The target is a response regulator from Escherichia coli, or possibly one domain of it: MIKILIVDDNKSRIEKLKSSLTELITKNMIRIDEKYTSDAAKIALKLNQYDYLILDVFLPKKDNYSPDERNGLGLLKQINSDSKFYSPKKIVGITAYLNDISRYEYEFREYASIIFEARRNDTGWLESIKKIIEKDVESQVSYNLNENDSVLITVHG

The starting design is a 67-residue minibinder: NNGKSLMSDEEFRAMVADRMEVYRDLPENFYKFFLKVMRDPTYSEAQKEYLRQQYRIYMRAAAARAQ

Predicted starting complex, target first:
């Protein structure tokens, strides 16, 4: 079972992503945990190993705080520096405003495998994330039946 | 023991065993964990030496799976 943590204060965006993954959820191929702040995400990442961290670049620190790119980046820095945090197998960034992260994009790309722009009227990012997860689900089944050589080279997961 | 800063040896060994299991097929993630421990001054030299020994075991097991 693929374990996914979504960290995003936009609950409508979370529900869109979960809806696009409904088939995998109902087949028990993935499990999704949701957090809405960087502080809540820290607690979850100290307790659980996730296969995916899907992270909004602009997060509030706590409920009712304003979103800030420093909270998302700070979370990524802690995952990378604090031994008590589990490191997710893959980190996927999402943002409503790709142009707004150009100042910090280099730092985010040091930690995130990919960043998607999740525009309100666009479903392309949903399909892209779905394809990545589906390929990983299929690859894990196929890989368990086949040779293991590529696991050590390609960081399977 | 309040004289130990943050983590007992028993807790430390449990954390290492857990990370060796959860990162079994993720050598980059286990290496990042190794570095995080080595760079953290709150772990004792004995704890860091224990992890060095476990890292060698981990790498040997990973190499055996590659064959």
């Amino acid at each position: 079972m693929i374990k996914i943590l979504i960290v995003d204060d936009n609950k409508s965006r979370i529900e869109k992503l979960k809806s696009s993954l409904t088939e995998l959820i109902t087949k028990n191929m993935i499990r999704i945990d949701e957090k809405y702040t960087s502080d809540a995400a820290k607690i979850a990442l100290k307790l659980n190993q996730y296969d995916y961290l899907i992270l909004d670049v602009f997060l509030p620190k706590k409920d009712n705080y304003s979103p800030d790119e420093r909270n998302g980046l700070g979370l990524l820095k802690q995952i990378n520096s604090d031994s008590k945090f589990y490191s997710p197998k893959k980190i996927v960034g999402i943002t409503a405003y790709l142009n707004d992260i150009s100042r910090y994009e280099y730092e985010f790309r040091e930690y995130a495998s990919i960043i998607f722009e999740a525009r309100r009227n666009d479903t392309g990012w949903l399909e892209s994330i779905k394809k990545i997860i589906e390929k990983d689900v299929e690859s894990q089944v196929s890989y368990n039946l086949n040779e293991n050589d590529s696991v050590l080279i390609t960081v399977h997961g | 023991n309040n004289g130990k800063s943050l983590m007992s040896d028993e807790e430390f060994r449990a954390m290492v065993a857990d990370r060796m299991e959860v990162y079994r097929d993720l050598p980059e993630n286990f290496y990042k964990f190794f570095l995080k421990v080595m760079r953290d001054p709150t772990y004792s030299e004995a704890q860091k030496e224990y992890l060095r020994q476990q890292y060698r075991i981990y790498m040997r097991a990973a190499a055996a799976r590659a064959q």

The site comprises target Q49 and the stretch from I79 to K89, where a helix runs into a loop. The binder approaches it with its first two helices and nearby loops. All structures and outcomes here are model predictions, untested by experiment. Each step mutates the parent sequence, the best design up to that point.

## Step 1: K4E+L26P

Is the K4E+L26P variant predicted to bind the target worse? Yes, worse. Binder position 4 makes no steady contact with either side chain, but L26, in the loop after helix 1, rests against target K89, and proline loses that contact. The pose shifts, and binder K36 loses its hydrogen bond to the target's F85 backbone. Proline may be too short or too rigid here. The parent sequence stays.

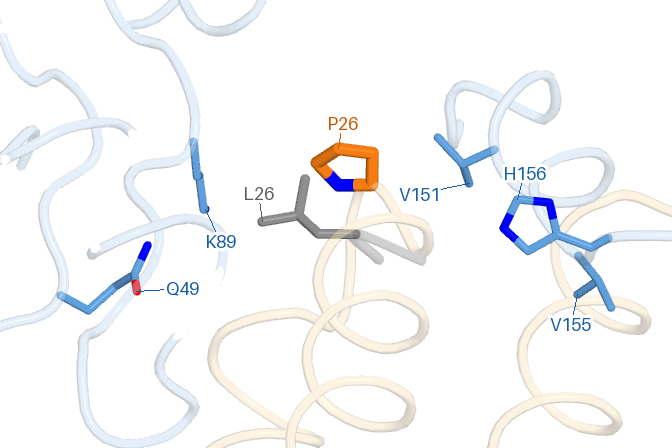
L26P near target Q49 and K89, with the old side chain gray, the new one orange and target residues blue. These views use one predicted model apiece and draw its polar contacts as dashes; the text counts only contacts that most of the models share.

## Step 2: Y23W+E28K

A colleague expects Y23W+E28K to bind more poorly; do the predictions agree? Yes, much more poorly, and the variant cannot be placed reliably. Binder Y23, in helix 1, hydrogen-bonds to the target's S87 backbone, while E28, in helix 2, has no lasting contact. Tryptophan is bulkier and lacks the hydroxyl, a plausible cause, though the charge reversal may contribute. Neither mutation is kept.

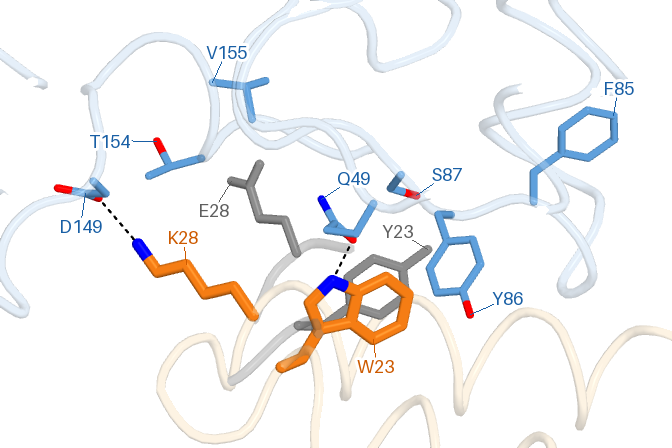
Y23W+E28K, with target residues including Q49, Y86 and S87.

## Step 3: R19E+D25Y

Would you expect R19E+D25Y to loosen the binder's hold? Yes, the predicted hold loosens greatly, leaving no trustworthy pose. Binder R19, in helix 1, lies against target Y86 and hydrogen-bonds to it and to the S83 backbone. Glutamate is shorter and cannot donate such bonds, which probably matters more than the change at loop residue D25, which has no steady contact. Both are discarded.

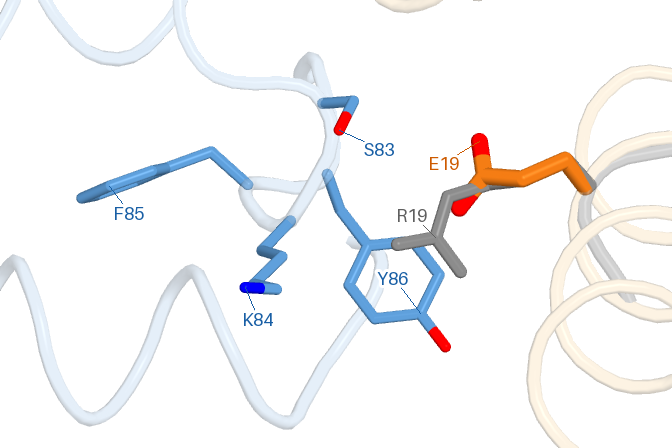
R19E beside target S83, K84, F85 and Y86.

## Step 4: D25N+N29L

Does D25N+N29L damage binding to the target? It doesn't; predicted binding improves greatly. In helix 2, binder N29 hydrogen-bonds to the backbone of target S87 and P88, whereas leucine packs against S87. A nonpolar side chain may suit this spot because it is cheaper to take out of water. Position 25 still makes no steady contact, but loses a negative charge, so the credit cannot be divided. The variant becomes the parent sequence.

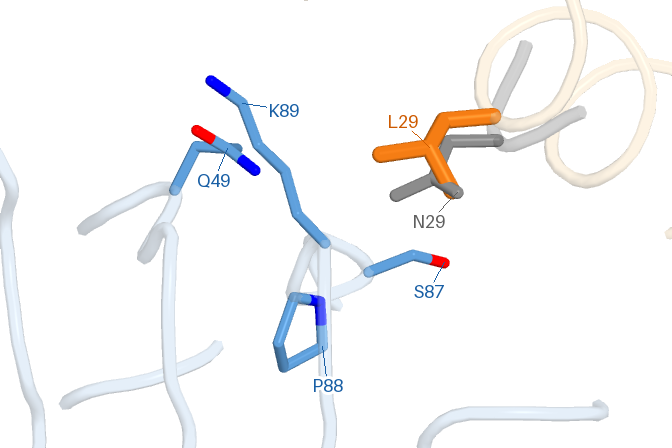
N29L with target Q49, S87, P88 and K89.

## Step 5: F33T+Y43W

Does F33T+Y43W make the binder stick better? No, it makes predicted binding far worse, with no dependable pose. Both binder residues meet target S83: F33 packs against it from helix 2, and Y43 hydrogen-bonds to it from a loop. Threonine gives up a broad ring and tryptophan a hydroxyl, and either loss could be responsible. The parent sequence stands.

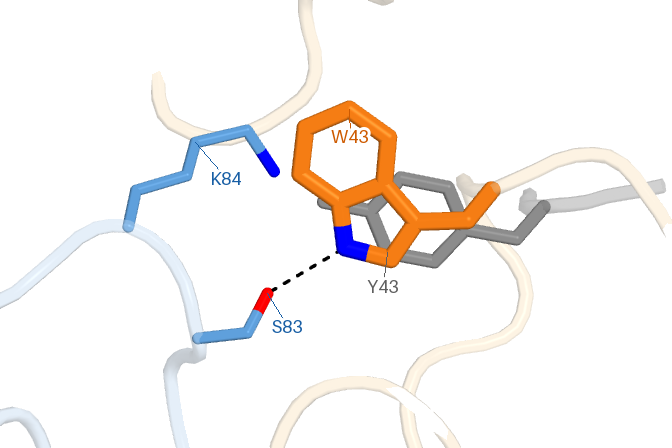
Y43W near target S83 and K84.

## Step 6: L26P+L29N

Is the L26P+L29N variant going to bind worse? Yes, far worse in the model. Binder P26 loses the contact with target K89, and N29 only grazes S87, P88 and K89 instead of packing on S87. As in step 1, the pose moves and binder K36 lets go of the F85 backbone, which suggests that the shared proline causes the shift. Both leucines stay.

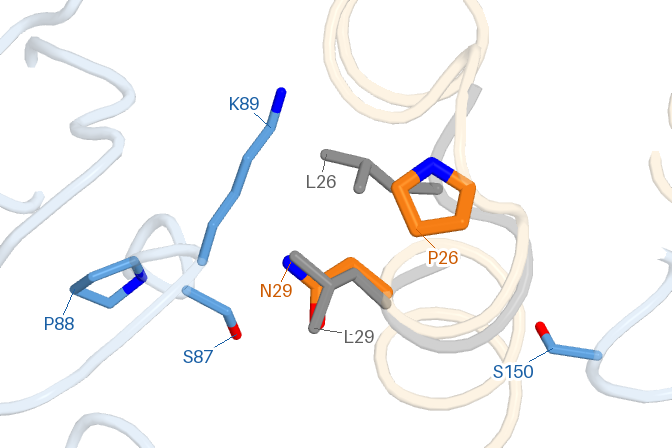
L29N and L26P near target S87, P88 and K89.

## Step 7: V22H+R65E

Is a colleague right to expect poorer binding from V22H+R65E? Yes, predicted binding is much poorer. Binder position 22, in helix 1, packs on target Q49 and Y86 as either valine or histidine, and position 65, in helix 3, has no steady contact before or after. The contacts therefore don't explain the drop, though a larger, more polar ring may fit less comfortably. Neither mutation is retained.

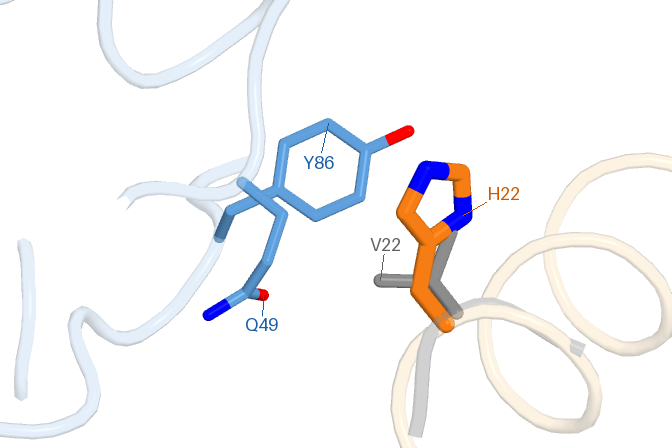
V22H beside target Q49 and Y86.

## Step 8: D18W+V22W

Would you expect D18W+V22W to weaken the binder's grip? Yes, the modelled grip weakens sharply, and no reliable pose emerges. Binder D18 hydrogen-bonds to target Y86 and packs against it, while V22, a helical turn away, touches Y86 and Q49. The tryptophans remove the carboxylate and probably crowd the space around Y86. The parent sequence is unchanged.

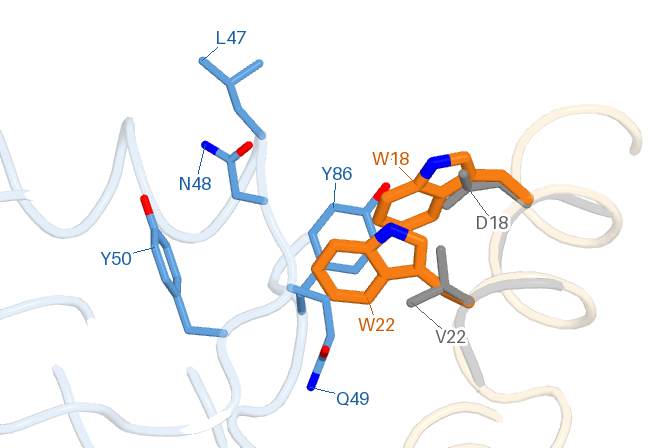
V22W and D18W near target N48, Q49 and Y86.

## Step 9: N25D+A62V

Does N25D+A62V harm binding? It does; predicted binding suffers. Neither binder position 25 nor position 62, in helix 3, touches the target steadily in either design, so contacts offer no explanation. Restoring aspartate hints that N25 contributes to the gain in step 4, but valine, which favors helices less than alanine, could also be the cause. N25 and A62 remain.

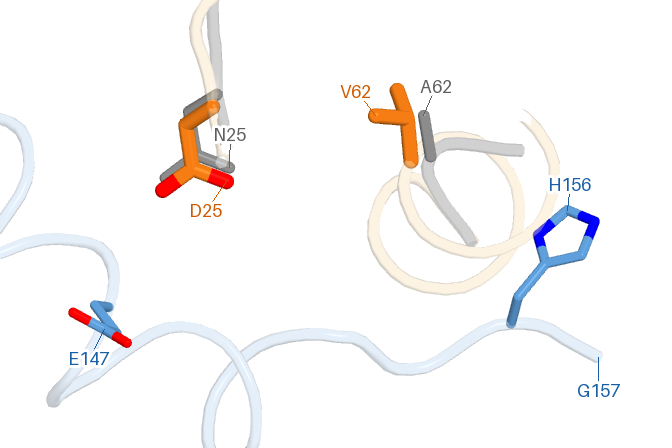
N25D+A62V, with target E147, H156 and G157.

## Step 10: L26M+R65F

Does L26M+R65F help the binder stick to the target? No, predicted binding stays roughly where it was. Binder M26 only brushes target Q49 and K89, where leucine packs on K89, and position 65 remains without steady contact. Firm packing on K89 thus seems dispensable, so proline's trouble may lie in its effect on the loop backbone. The parent sequence is kept.

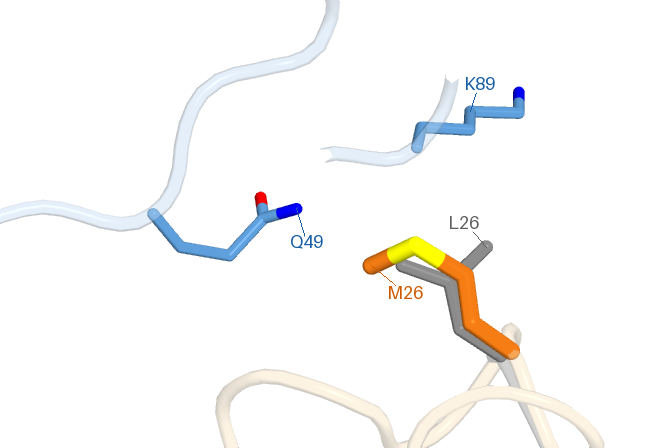
L26M near target Q49 and K89.

## Step 11: R19Q+R65W

Is the R19Q+R65W variant predicted to bind worse? Yes, far worse, and its placement is uncertain. In the parent sequence, R19 hydrogen-bonds to the target's S83 and K84 backbone and to Y86, on which it also packs. Glutamine can donate hydrogen bonds but lacks arginine's reach and charge. Since binder position 65 makes no steady contact and accepts an aromatic ring in step 10, R19Q is the likelier cause. Both are dropped.

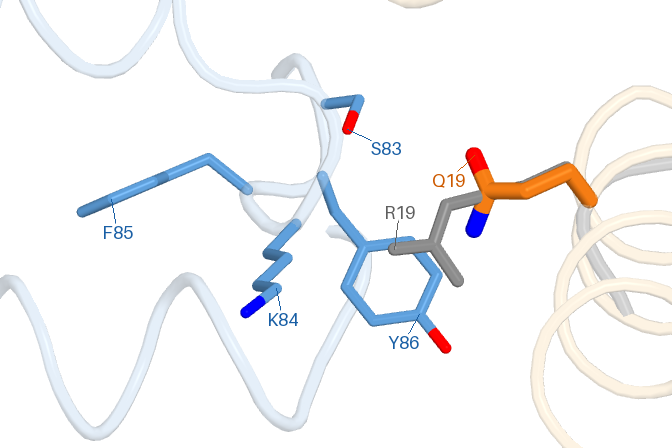
R19Q beside target S83, K84, F85 and Y86.

## Step 12: F33N+V37L

A colleague suspects that F33N+V37L binds more poorly; does the model agree? Yes, by a wide margin. In helix 2, binder position 33 trades packing on target S83 for a hydrogen bond to S87, while L37 packs on S83, which valine only skims. The pose shifts and binder D40 gains a bond to S83, but R19 loses its bonds to the K84 backbone and Y86, and L29 comes off S87. The new contacts apparently cannot repay those losses. The variant is set aside.

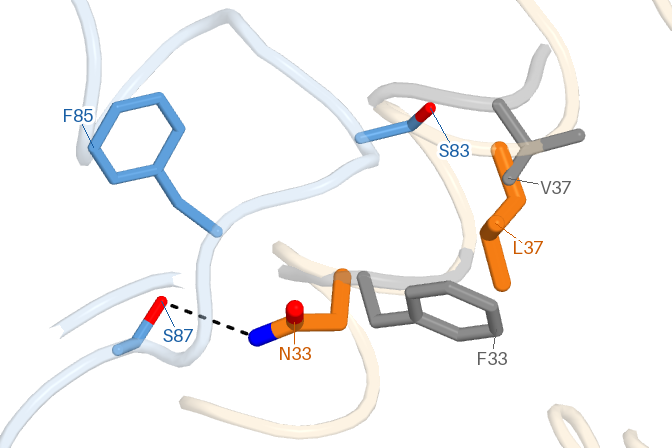
F33N+V37L with target S83, F85 and S87.

## Step 13: V22E+N25G

Would you expect V22E+N25G to loosen the hold on the target? Yes, the computed hold loosens greatly, and no pose is convincing. Glutamate puts a charge where binder V22 packs against target Q49 and Y86, and burying it is likely costly. N25 has no steady contact to lose, but glycine could make its loop floppier. Neither goes forward.

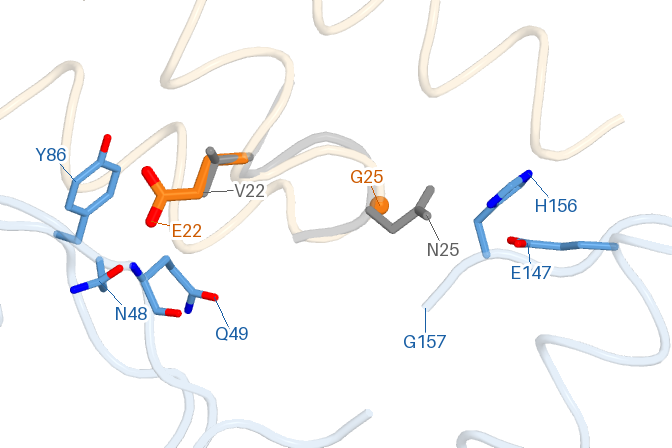
V22E+N25G, with target residues including N48, Q49 and Y86.

## Step 14: M15F+F34Y

Does M15F+F34Y impair binding? It doesn't; predicted binding improves. In helix 1, binder M15 scarcely reaches target S83, whereas phenylalanine packs against both S83 and K84, and the pose shifts. The flat ring probably covers this part of the loop better. Position 34, in helix 2, makes no steady contact either way, although an indirect contribution is possible. Both mutations enter the parent sequence.

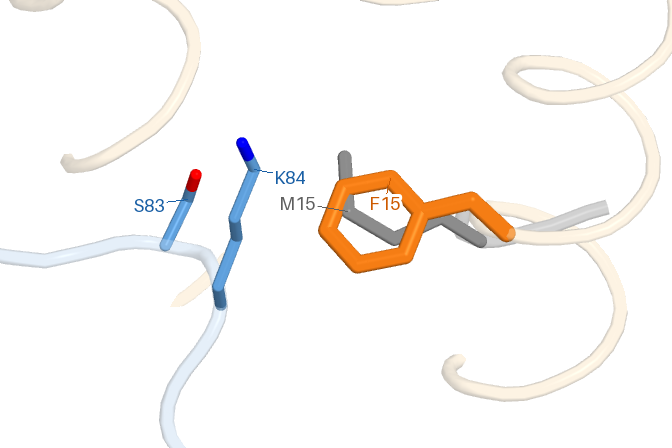
M15F beside target S83 and K84.

## Step 15: Y23F+K36Q

Does Y23F+K36Q make the binder stick better? No, predicted binding is far worse, without a credible pose. Binder Y23 now packs on target Q49 as well as bonding to the S87 backbone, and phenylalanine removes its hydroxyl. Binder K36 hydrogen-bonds to S87 and the backbone of I79, D82 and F85, and packs along N80 to S83. Its positive charge suits the carbonyls at the end of a helix, and shorter, neutral glutamine is probably a poor substitute. Either mutation could account for the result, and neither is kept.

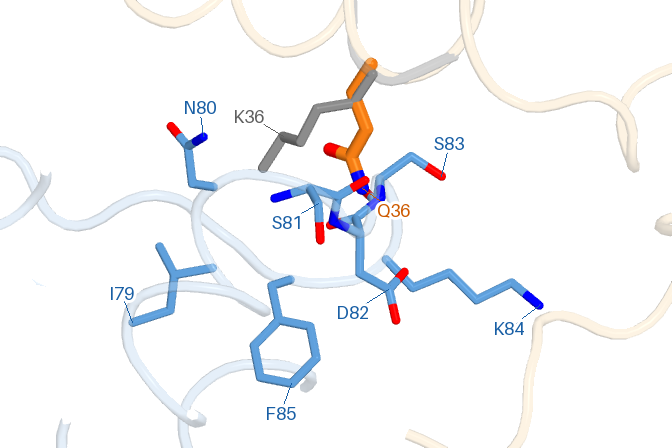
K36Q with target residues I79 through F85.

## Step 16: R19V+Y23H

Is the R19V+Y23H variant going to bind worse? Yes, far worse by prediction. The binder adopts a different pose, in which V19 and H23 pack on target I114 and H23 hydrogen-bonds to the I115 backbone. The parent sequence's contacts from R19 to K84 and Y86, and from Y23 to Q49 and S87, are gone, suggesting that these residues help locate the binder. The parent sequence stays.

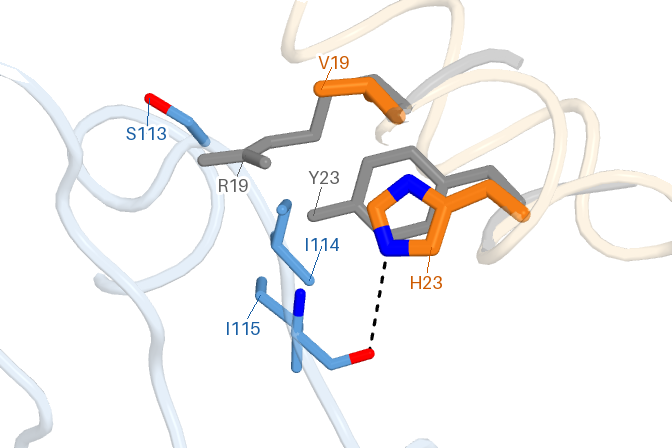
Y23H and R19V with target S113, I114 and I115.

## What the target wants

The best design comes from step 14 and carries M15F+D25N+N29L+F34Y. It is predicted to bind far better than the start, with a confidently modelled interface: NNGKSLMSDEEFRAFVADRMEVYRNLPELFYKFYLKVMRDPTYSEAQKEYLRQQYRIYMRAAAARAQ

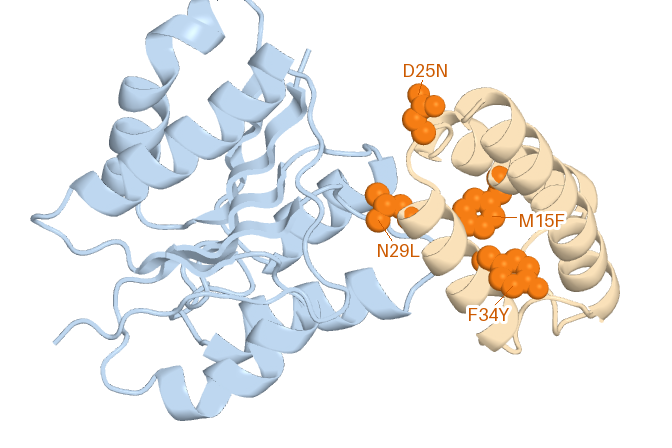
The final complex, with the target pale blue, the binder pale orange and side chains that differ from the start as orange spheres.

The predictions favor a binder that hydrogen-bonds to the exposed backbone from target I79 to S87. Long, positive side chains do this at binder R19 and K36, as does the tyrosine at 23. Binder D18 and Y43 add bonds to target Y86 and S83.

Around these, the predictions favor nonpolar packing: an aromatic F15 against target S83 and K84, a small V22 against Q49 and Y86, L29 against S87, and leucine or methionine at 26 near K89. Binder F33 and N25 are also worth keeping, though neither has a steady contact in the final design.

Mutations come in pairs throughout, so these assignments are inferences. They argue against proline at binder position 26, bulk or charge at 22, small polar residues at 33, and replacing R19, Y23 or K36.